Interviewer: This site on the sensory transduction regulator from Bilophila is mostly β-strand, with aromatic and aliphatic side chains lying among acids and arginines. How does a nanobody cover the greasy parts without burying a charge that has no partner?

The target sequence is: MDFIKVYERIRERGMEAEWGTLNNGLPQISVRVLGITFFVVPDHFPGYEKAESDFICLRTFMPMETVNVRHKAFLDAAFNKIASNIRMVKIYSVENDGILYAFFEVQVLSTPEDFAQRLSPYANECVRAIREVAAFVNSHPSLAES

The starting nanobody is: QWQLVESGGGLVQAGGSLRLSCTASGFTFSYYANGWYRQTAGNEREWVAFIYFLAILFYADSVKGRFTISRDNAKNTVYLQMNSLKPEDTAVYYCATIRLKGRSAEAYWGQGTPVTVSS

The two are predicted to dock like this:
Amino acid sequence: MDFIKVYERIRERGMEAEWGTLNNGLPQISVRVLGITFFVVPDHFPGYEKAESDFICLRTFMPMETVNVRHKAFLDAAFNKIASNIRMVKIYSVENDGILYAFFEVQVLSTPEDFAQRLSPYANECVRAIREVAAFVNSHPSLAES
Amino acid sequence: QWQLVESGGGLVQAGGSLRLSCTASGFTFSYYANGWYRQTAGNEREWVAFIYFLAILFYADSVKGRFTISRDNAKNTVYLQMNSLKPEDTAVYYCATIRLKGRSAEAYWGQGTPVTVSS
């Protein structure tokens, strides 16, 4: 996948974007869509980190600071229920250094041109998922308890 | 090189106010979630306030109504306005920016600015 071309097509469509790289040198495009920063990144499936792929990942995340990490399993079960009612979006949680993060991800087989054209619809589904997760957490203040 | 520079800490009497600032260089602050943590001696860092996308603001219960987080995108700076300060607000305050790390995320920390609230 030619991510320089992906970046160019995104910019040509008038979207606010910034080029970057991941720690391993792979591309990371930061794109502002619907008031949210999304990250356009290569496929990072376990066992495929170095393989060439026509998949493009649209990823964003939300720190779950109002959720104690002891409740991760309960949060994951809620994410599964929310995701079952949202199109295209994977929702999962990751813990790093005692901080829990909710991840929202769309992975598509695409050309640079088609991806740039469809970026806003993809981002909109992520926003729906973000709002459902936020509403769930806000209705469950016991998730903050140790 | 990413850099976060905090300022505005100091000594203040209970009931007083302070304004903390955090200026980023090497990256665009508004592309990320950013905010403030604090740490008291012998304790883990605790979250204070964050600005997320869609102008979503979060505050720890202990500071709601007293602290206000804001961001000036033109100055690449986030602020924490701390009003009605209490001795229990005494801590080192850290600016943080959350960034993507592969299929995970990490906090990138400033050096901290100490705040002391005397009774």
């Amino acid at each position: 996948m030619d991510f320089i071309k992906v970046y160019e097509r995104i910019r040509e469509r008038g979207m606010e974007a910034e080029w970057g790289t991941l720690n391993n040198g792979l591309p990371q495009i930061s794109v502002r869509v619907l008031g949210i920063t999304f990250f356009v990144v290569p496929d990072h499936f376990p066992g495929y980190e170095k393989a060439e792929s026509d998949f493009i990942c649209l990823r964003t995340f939300m720190p779950m600071e109002t959720v104690n990490v002891r409740h991760k399993a309960f949060l994951d079960a809620a994410f599964n229920k929310i995701a079952s009612n949202i199109r295209m979006v994977k929702i999962y949680s990751v813990e790093n250094d005692g901080i829990l993060y909710a991840f929202f991800e769309v992975q598509v087989l695409s050309t640079p041109e088609d991806f740039a054209q469809r970026l806003s619809p993809y981002a909109n589904e992520c926003v729906r998922a973000i709002r459902e997760v936020a509403a769930f957490v806000n209705s469950h203040p016991s998730l903050a308890e140790s | 090189q990413w850099q976060l520079v905090e300022s505005g800490g100091g000594l203040v009497q209970a009931g007083g106010s302070l304004r903390l600032s955090c200026t980023a260089s090497g990256f665009t602050f508004s592309y990320y979630a950013n905010g403030w943590y604090r740490q008291t001696a012998g304790n883990e860092r605790e979250w204070v306030a964050f600005i997320y996308f869609l102008a979503i603001l979060f505050y720890a219960d202990s500071v709601k109504g007293r602290f206000t987080i804001s961001r000036d995108n033109a100055k690449n700076t986030v602020y924490l306005q701390m009003n009605s300060l209490k001795p229990e607000d005494t801590a080192v305050y850290y600016c943080a920016t959350i960034r993507l790390k592969g299929r995970s995320a990490e906090a990138y920390w400033g050096q901290g600015t100490p705040v002391t609230v005397s009774s």

Designer: We can compare mutants, each built on the current lead and judged against it. All structures and outcomes here are computed predictions, untested by experiment. Numbering runs sequentially along each chain, not by an antibody scheme.

Interviewer: What does Tyr31→Glu/Arg103→Thr do to the starting binder?

Designer: Computed binding falls sharply, and no reliable pose emerges. In CDR1, Tyr31 lies against target Glu16, Glu18, Ser30 and Thr37, so glutamate would face two acids. Replacing CDR3's Arg103 removes a positive charge near target Arg59, but this pair cannot separate the effects.

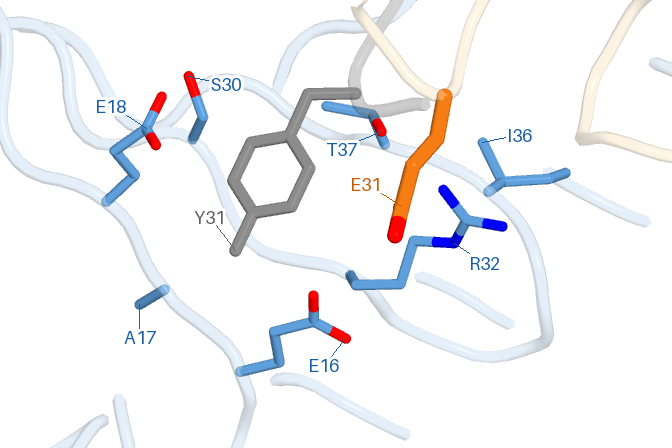
Tyr31→Glu laid onto the earlier pose near target Glu16, Glu18 and Thr37, with the old side chain gray, the new orange and target residues blue. Throughout, dashed lines are the polar contacts of just the one model drawn; the text counts only contacts that most of the models share.

Interviewer: And Ala107→Leu, in CDR3?

Designer: It is predicted to be tolerated, with no real gain, so the lead stays. Alanine grazes target Ile99 and Tyr101, while leucine rests against Ile99. That extra hydrophobic contact apparently adds little.

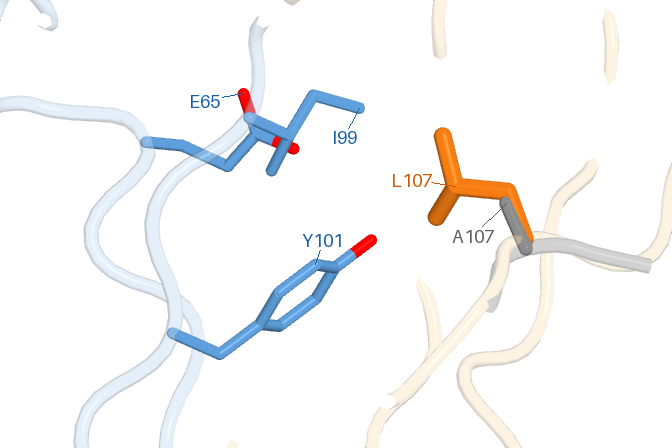
Ala107→Leu beside target Glu65, Ile99 and Tyr101.

Interviewer: What about Tyr32→Trp/Leu54→Ile?

Designer: The modelled interface deteriorates. Either ring at position 32 meets target Phe39. In CDR2, Leu54 sits against target Gly35 and Ile36, whereas isoleucine only brushes Gly35. Branching nearer the backbone may fit poorly, though either substitution could be responsible.

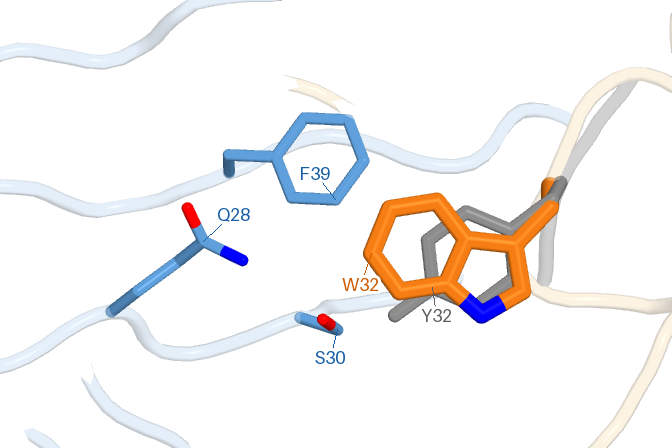
Tyr32→Trp with target Gln28, Ser30 and Phe39.

Interviewer: How does Tyr31→Glu fare alone?

Designer: It is predicted to be severely damaging by itself, leaving the binder's placement uncertain. The ring and its hydrogen bond to target Glu16 are gone, and the nearby glutamates probably repel the new carboxylate.

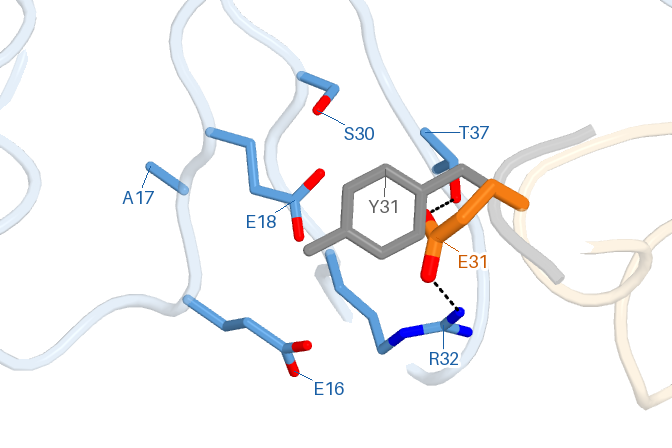
Tyr31→Glu among target Glu16, Glu18, Ser30 and Thr37.

Interviewer: What happens with Phe53→Asp/Gly102→Thr?

Designer: Computed binding goes up, and this mutant becomes the current lead. In CDR2, Phe53 simply leans on target Ile36 and Thr37. Aspartate keeps contact with Ile36, forms a salt bridge with target Arg32 and hydrogen-bonds to Thr37's backbone. In CDR3, Thr102 trades glycine's backbone bond to target Arg59 for hydrogen bonds to target Asn23 and Asn24, plus contact with His44. Both plausibly satisfy polar groups, so neither gets sole credit.

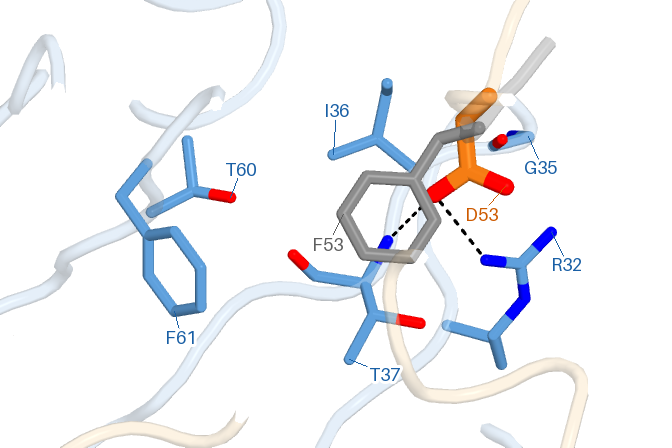
Phe53→Asp near target Arg32, Gly35, Ile36 and Thr37.

Interviewer: From there, Thr28→Tyr/Asp53→Ile?

Designer: The modelled interface deteriorates badly, with no dependable pose. The pair removes Thr28, which hydrogen-bonds to target Glu18, and the charge that pairs with target Arg32. Either loss could matter.

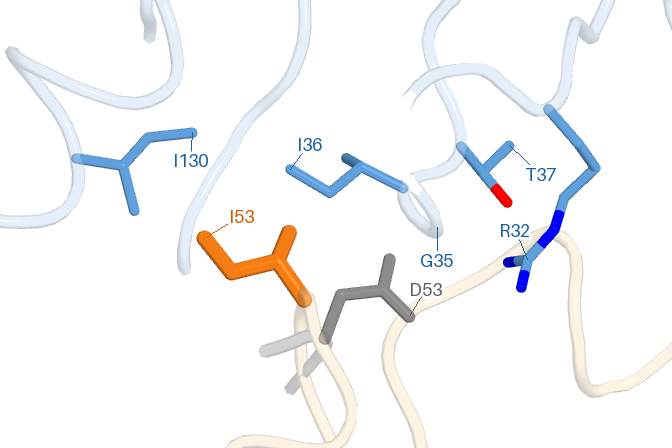
Asp53→Ile near target Arg32, Ile36 and Thr37.

Interviewer: And Tyr31→Glu/Ser104→Gly?

Designer: Computed binding drops steeply, and the complex is poorly defined. Ser104 in CDR3 only skims target Val94, Asn96 and Phe103. Glu31 is the likelier cause, given its effect alone.

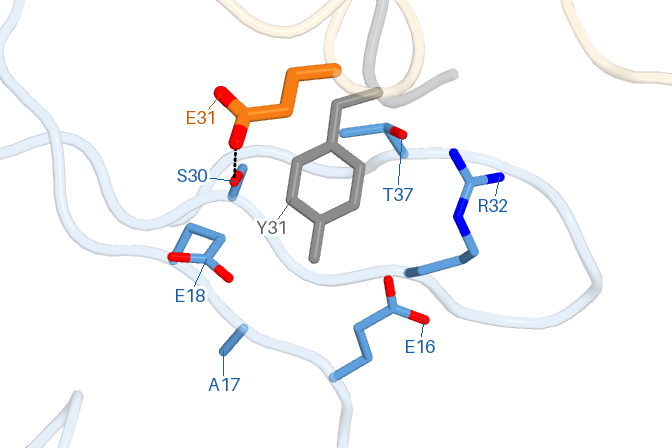
Tyr31→Glu with target Glu16, Ala17, Glu18 and Arg32.

Interviewer: What does Ala105→Pro do in CDR3?

Designer: It is predicted to be damaging. Alanine nestles against target Phe61 and Tyr101, its backbone bonded to Asn96. Proline keeps the latter two contacts but loses Phe61, and elsewhere binder Thr28 lets go of target Glu18. The rigid ring may shift how the binder sits.

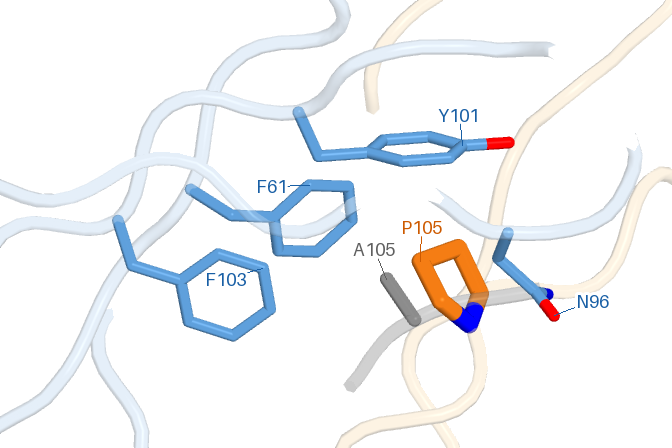
Ala105→Pro among target Phe61, Asn96, Tyr101 and Phe103.

Interviewer: How about Tyr31→Asp?

Designer: Computed binding goes far down, without a trustworthy pose. Like glutamate, aspartate replaces a broadly packed ring with negative charge beside target Glu16 and Glu18, which suggests that shortening the acid solves nothing.

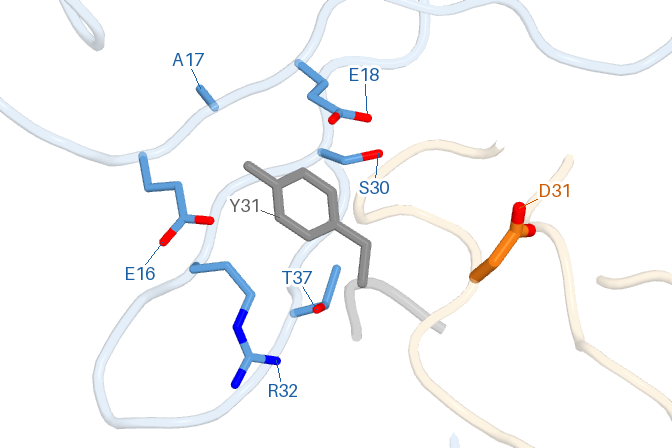
Tyr31→Asp laid onto the earlier pose near target Glu16, Glu18 and Thr37.

Interviewer: And Leu54→Ile by itself?

Designer: The modelled interface deteriorates. Leucine touches target Ile36 in the current lead, but isoleucine finds no lasting partner. Since the two are isomers, shape seems to matter here beyond hydrophobicity.

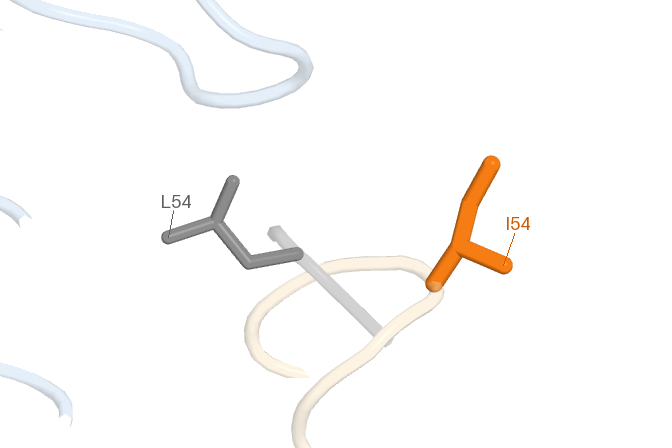
Leu54→Ile, with the old binder laid onto the new pose.

Interviewer: What comes of Ala33→Glu/Tyr52→Ala?

Designer: A large fall in computed binding, and no settled pose. Ala33 in CDR1 abuts target Pro63, where glutamate may be crowded. Tyr52 in CDR2 covers target Ile36, Phe61 and Met62 and hydrogen-bonds to Phe61's backbone, which a methyl group cannot do. Their shares of the loss are unknown.

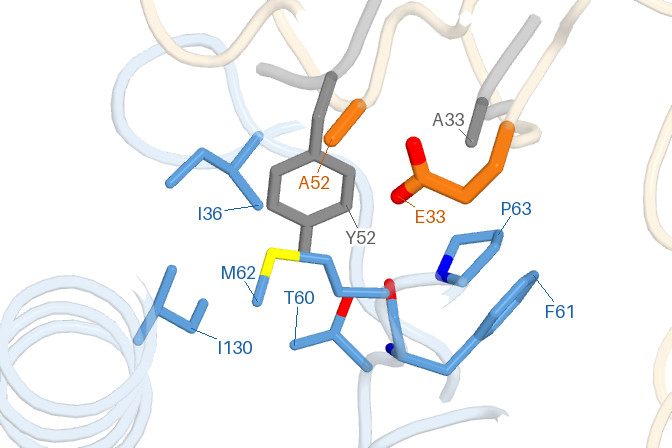
Ala33→Glu/Tyr52→Ala with target Ile36, Phe61, Met62 and Pro63.

Interviewer: What about Ala105→Ser?

Designer: It is predicted to be very damaging, and the binder cannot be placed reliably. Serine would bring a hydroxyl to where alanine's methyl meets target Phe61 and Tyr101. Stripping water from that group without supplying a partner may be costly.

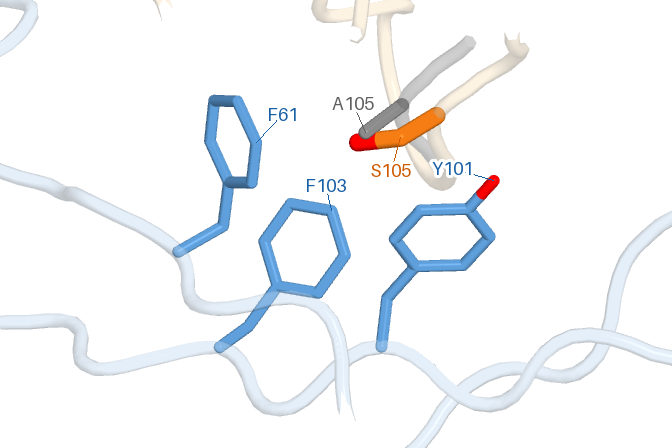
Ala105→Ser beside target Phe61, Tyr101 and Phe103.

Interviewer: And Ile56→Phe, in CDR2?

Designer: The modelled interface improves greatly, making this the current lead. Local contacts don't explain it: isoleucine scarcely reaches target Met62, Ile130 and Ala134, and phenylalanine holds no consistent contact. The effect may be indirect, since binder Ser30, Tyr32 and Tyr52 gain hydrogen bonds to target Arg32, Gln28 and Thr60 respectively, although Thr102 loses its bonds to target Asn23.

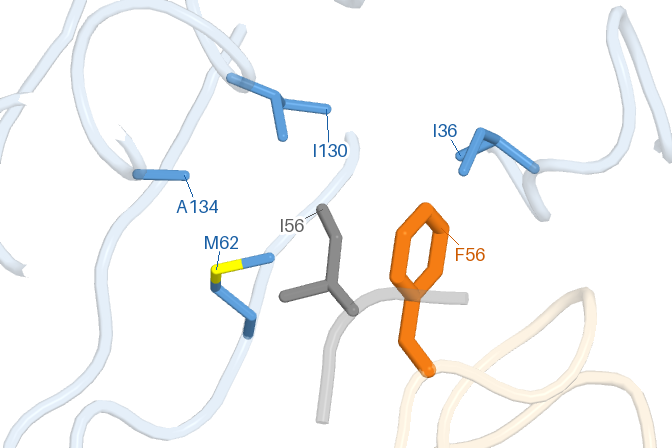
Ile56→Phe with target Ile36, Met62, Ile130 and Ala134.

Interviewer: How does Leu100→Phe/Ala105→Arg compare?

Designer: Computed binding plunges, and no convincing pose remains. Leu100 in CDR3 fits among target Leu22, Phe39, Arg59, Phe61 and Phe103, while Ala105 lies against the same aromatic patch. Both replacements are bulkier, so either could overfill the space.

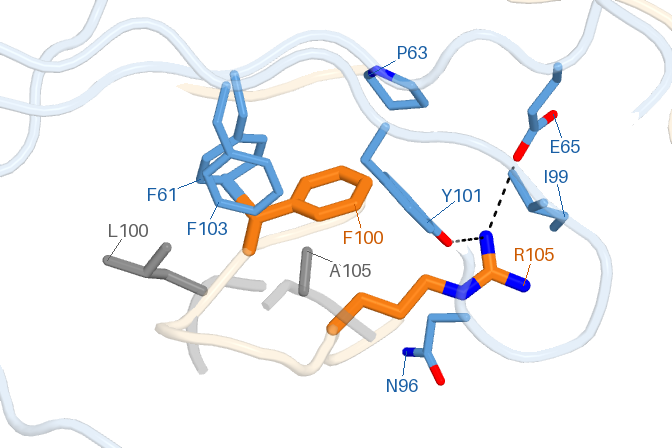
Leu100→Phe/Ala105→Arg near target Phe61, Asn96, Tyr101 and Phe103.

Interviewer: What does Ala107→Lys give?

Designer: It is predicted to be strongly damaging. Where alanine hardly touches anything, lysine makes a salt bridge with target Glu65 and a hydrogen bond to Tyr101. However, binder Tyr32 and Asp53 lose hydrogen bonds to target Gln28 and the Thr37 backbone. An attractive local pairing may disturb the wider fit, though the contacts hardly explain so large a drop.

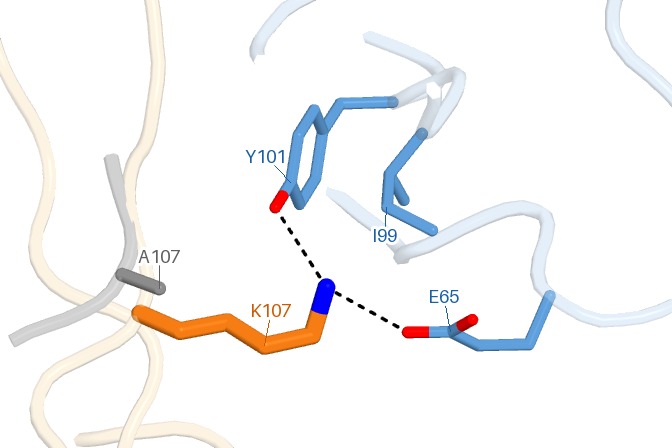
Ala107→Lys beside target Glu65, Ile99 and Tyr101.

Interviewer: And Arg103→Ile?

Designer: Computed binding is essentially unchanged, so arginine stays. Both side chains rest on target His44, suggesting that this contact needs no charge.

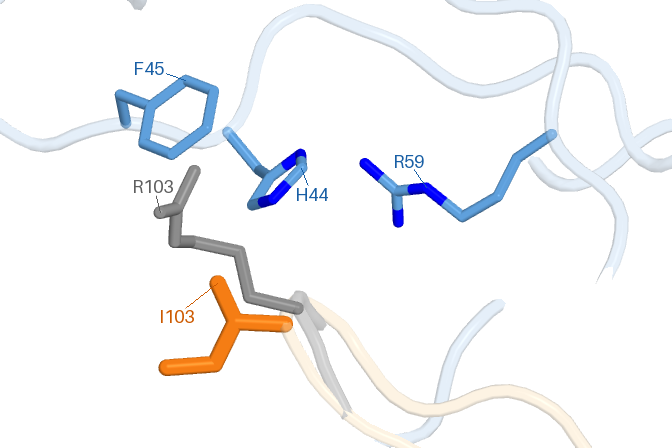
Arg103→Ile with target His44, Phe45 and Arg59.

Interviewer: Which design ranks highest overall?

Designer: The one carrying Phe53→Asp/Ile56→Phe/Gly102→Thr, with a confidently modelled interface and computed binding far above that of the start.

Its sequence is: QWQLVESGGGLVQAGGSLRLSCTASGFTFSYYANGWYRQTAGNEREWVAFIYDLAFLFYADSVKGRFTISRDNAKNTVYLQMNSLKPEDTAVYYCATIRLKTRSAEAYWGQGTPVTVSS

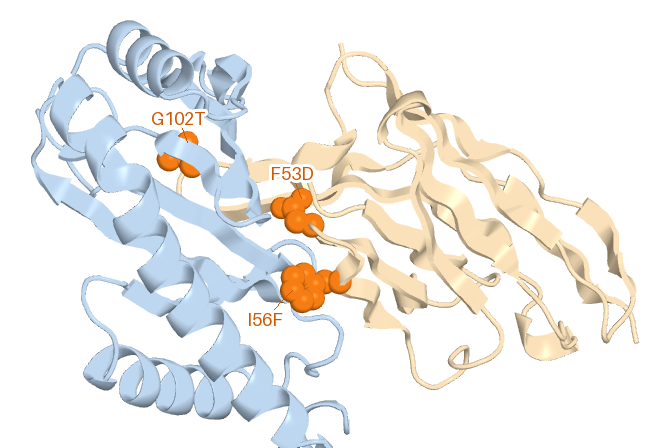
The whole final complex, with the target pale blue, the binder pale orange and side chains that differ from the start as orange spheres.

Interviewer: So what does this target want from a binder?

Designer: The predictions favor nonpolar CDR3 side chains on the aromatic patch around target Phe61: Ile98, Leu100 and a small Ala105. They favor binder Tyr31 across the target's strands near Glu18, Tyr52 along target Thr60 to Met62, and leucine over isoleucine at position 54. Framework Tyr37 and Trp47 meet target Glu65.

Polar partners complete the fit, with Asp53 facing target Arg32 and Thr102 facing target Asn24, though their benefit is seen only as a pair. Phe56 is predicted to be advantageous for unclear reasons, while position 103 accepts isoleucine and 107 accepts leucine. The predictions argue against acids at 31, serine or proline at 105 and lysine at 107, and, on paired evidence only, against enlarging 100 and 105 or trimming 52 while charging 33.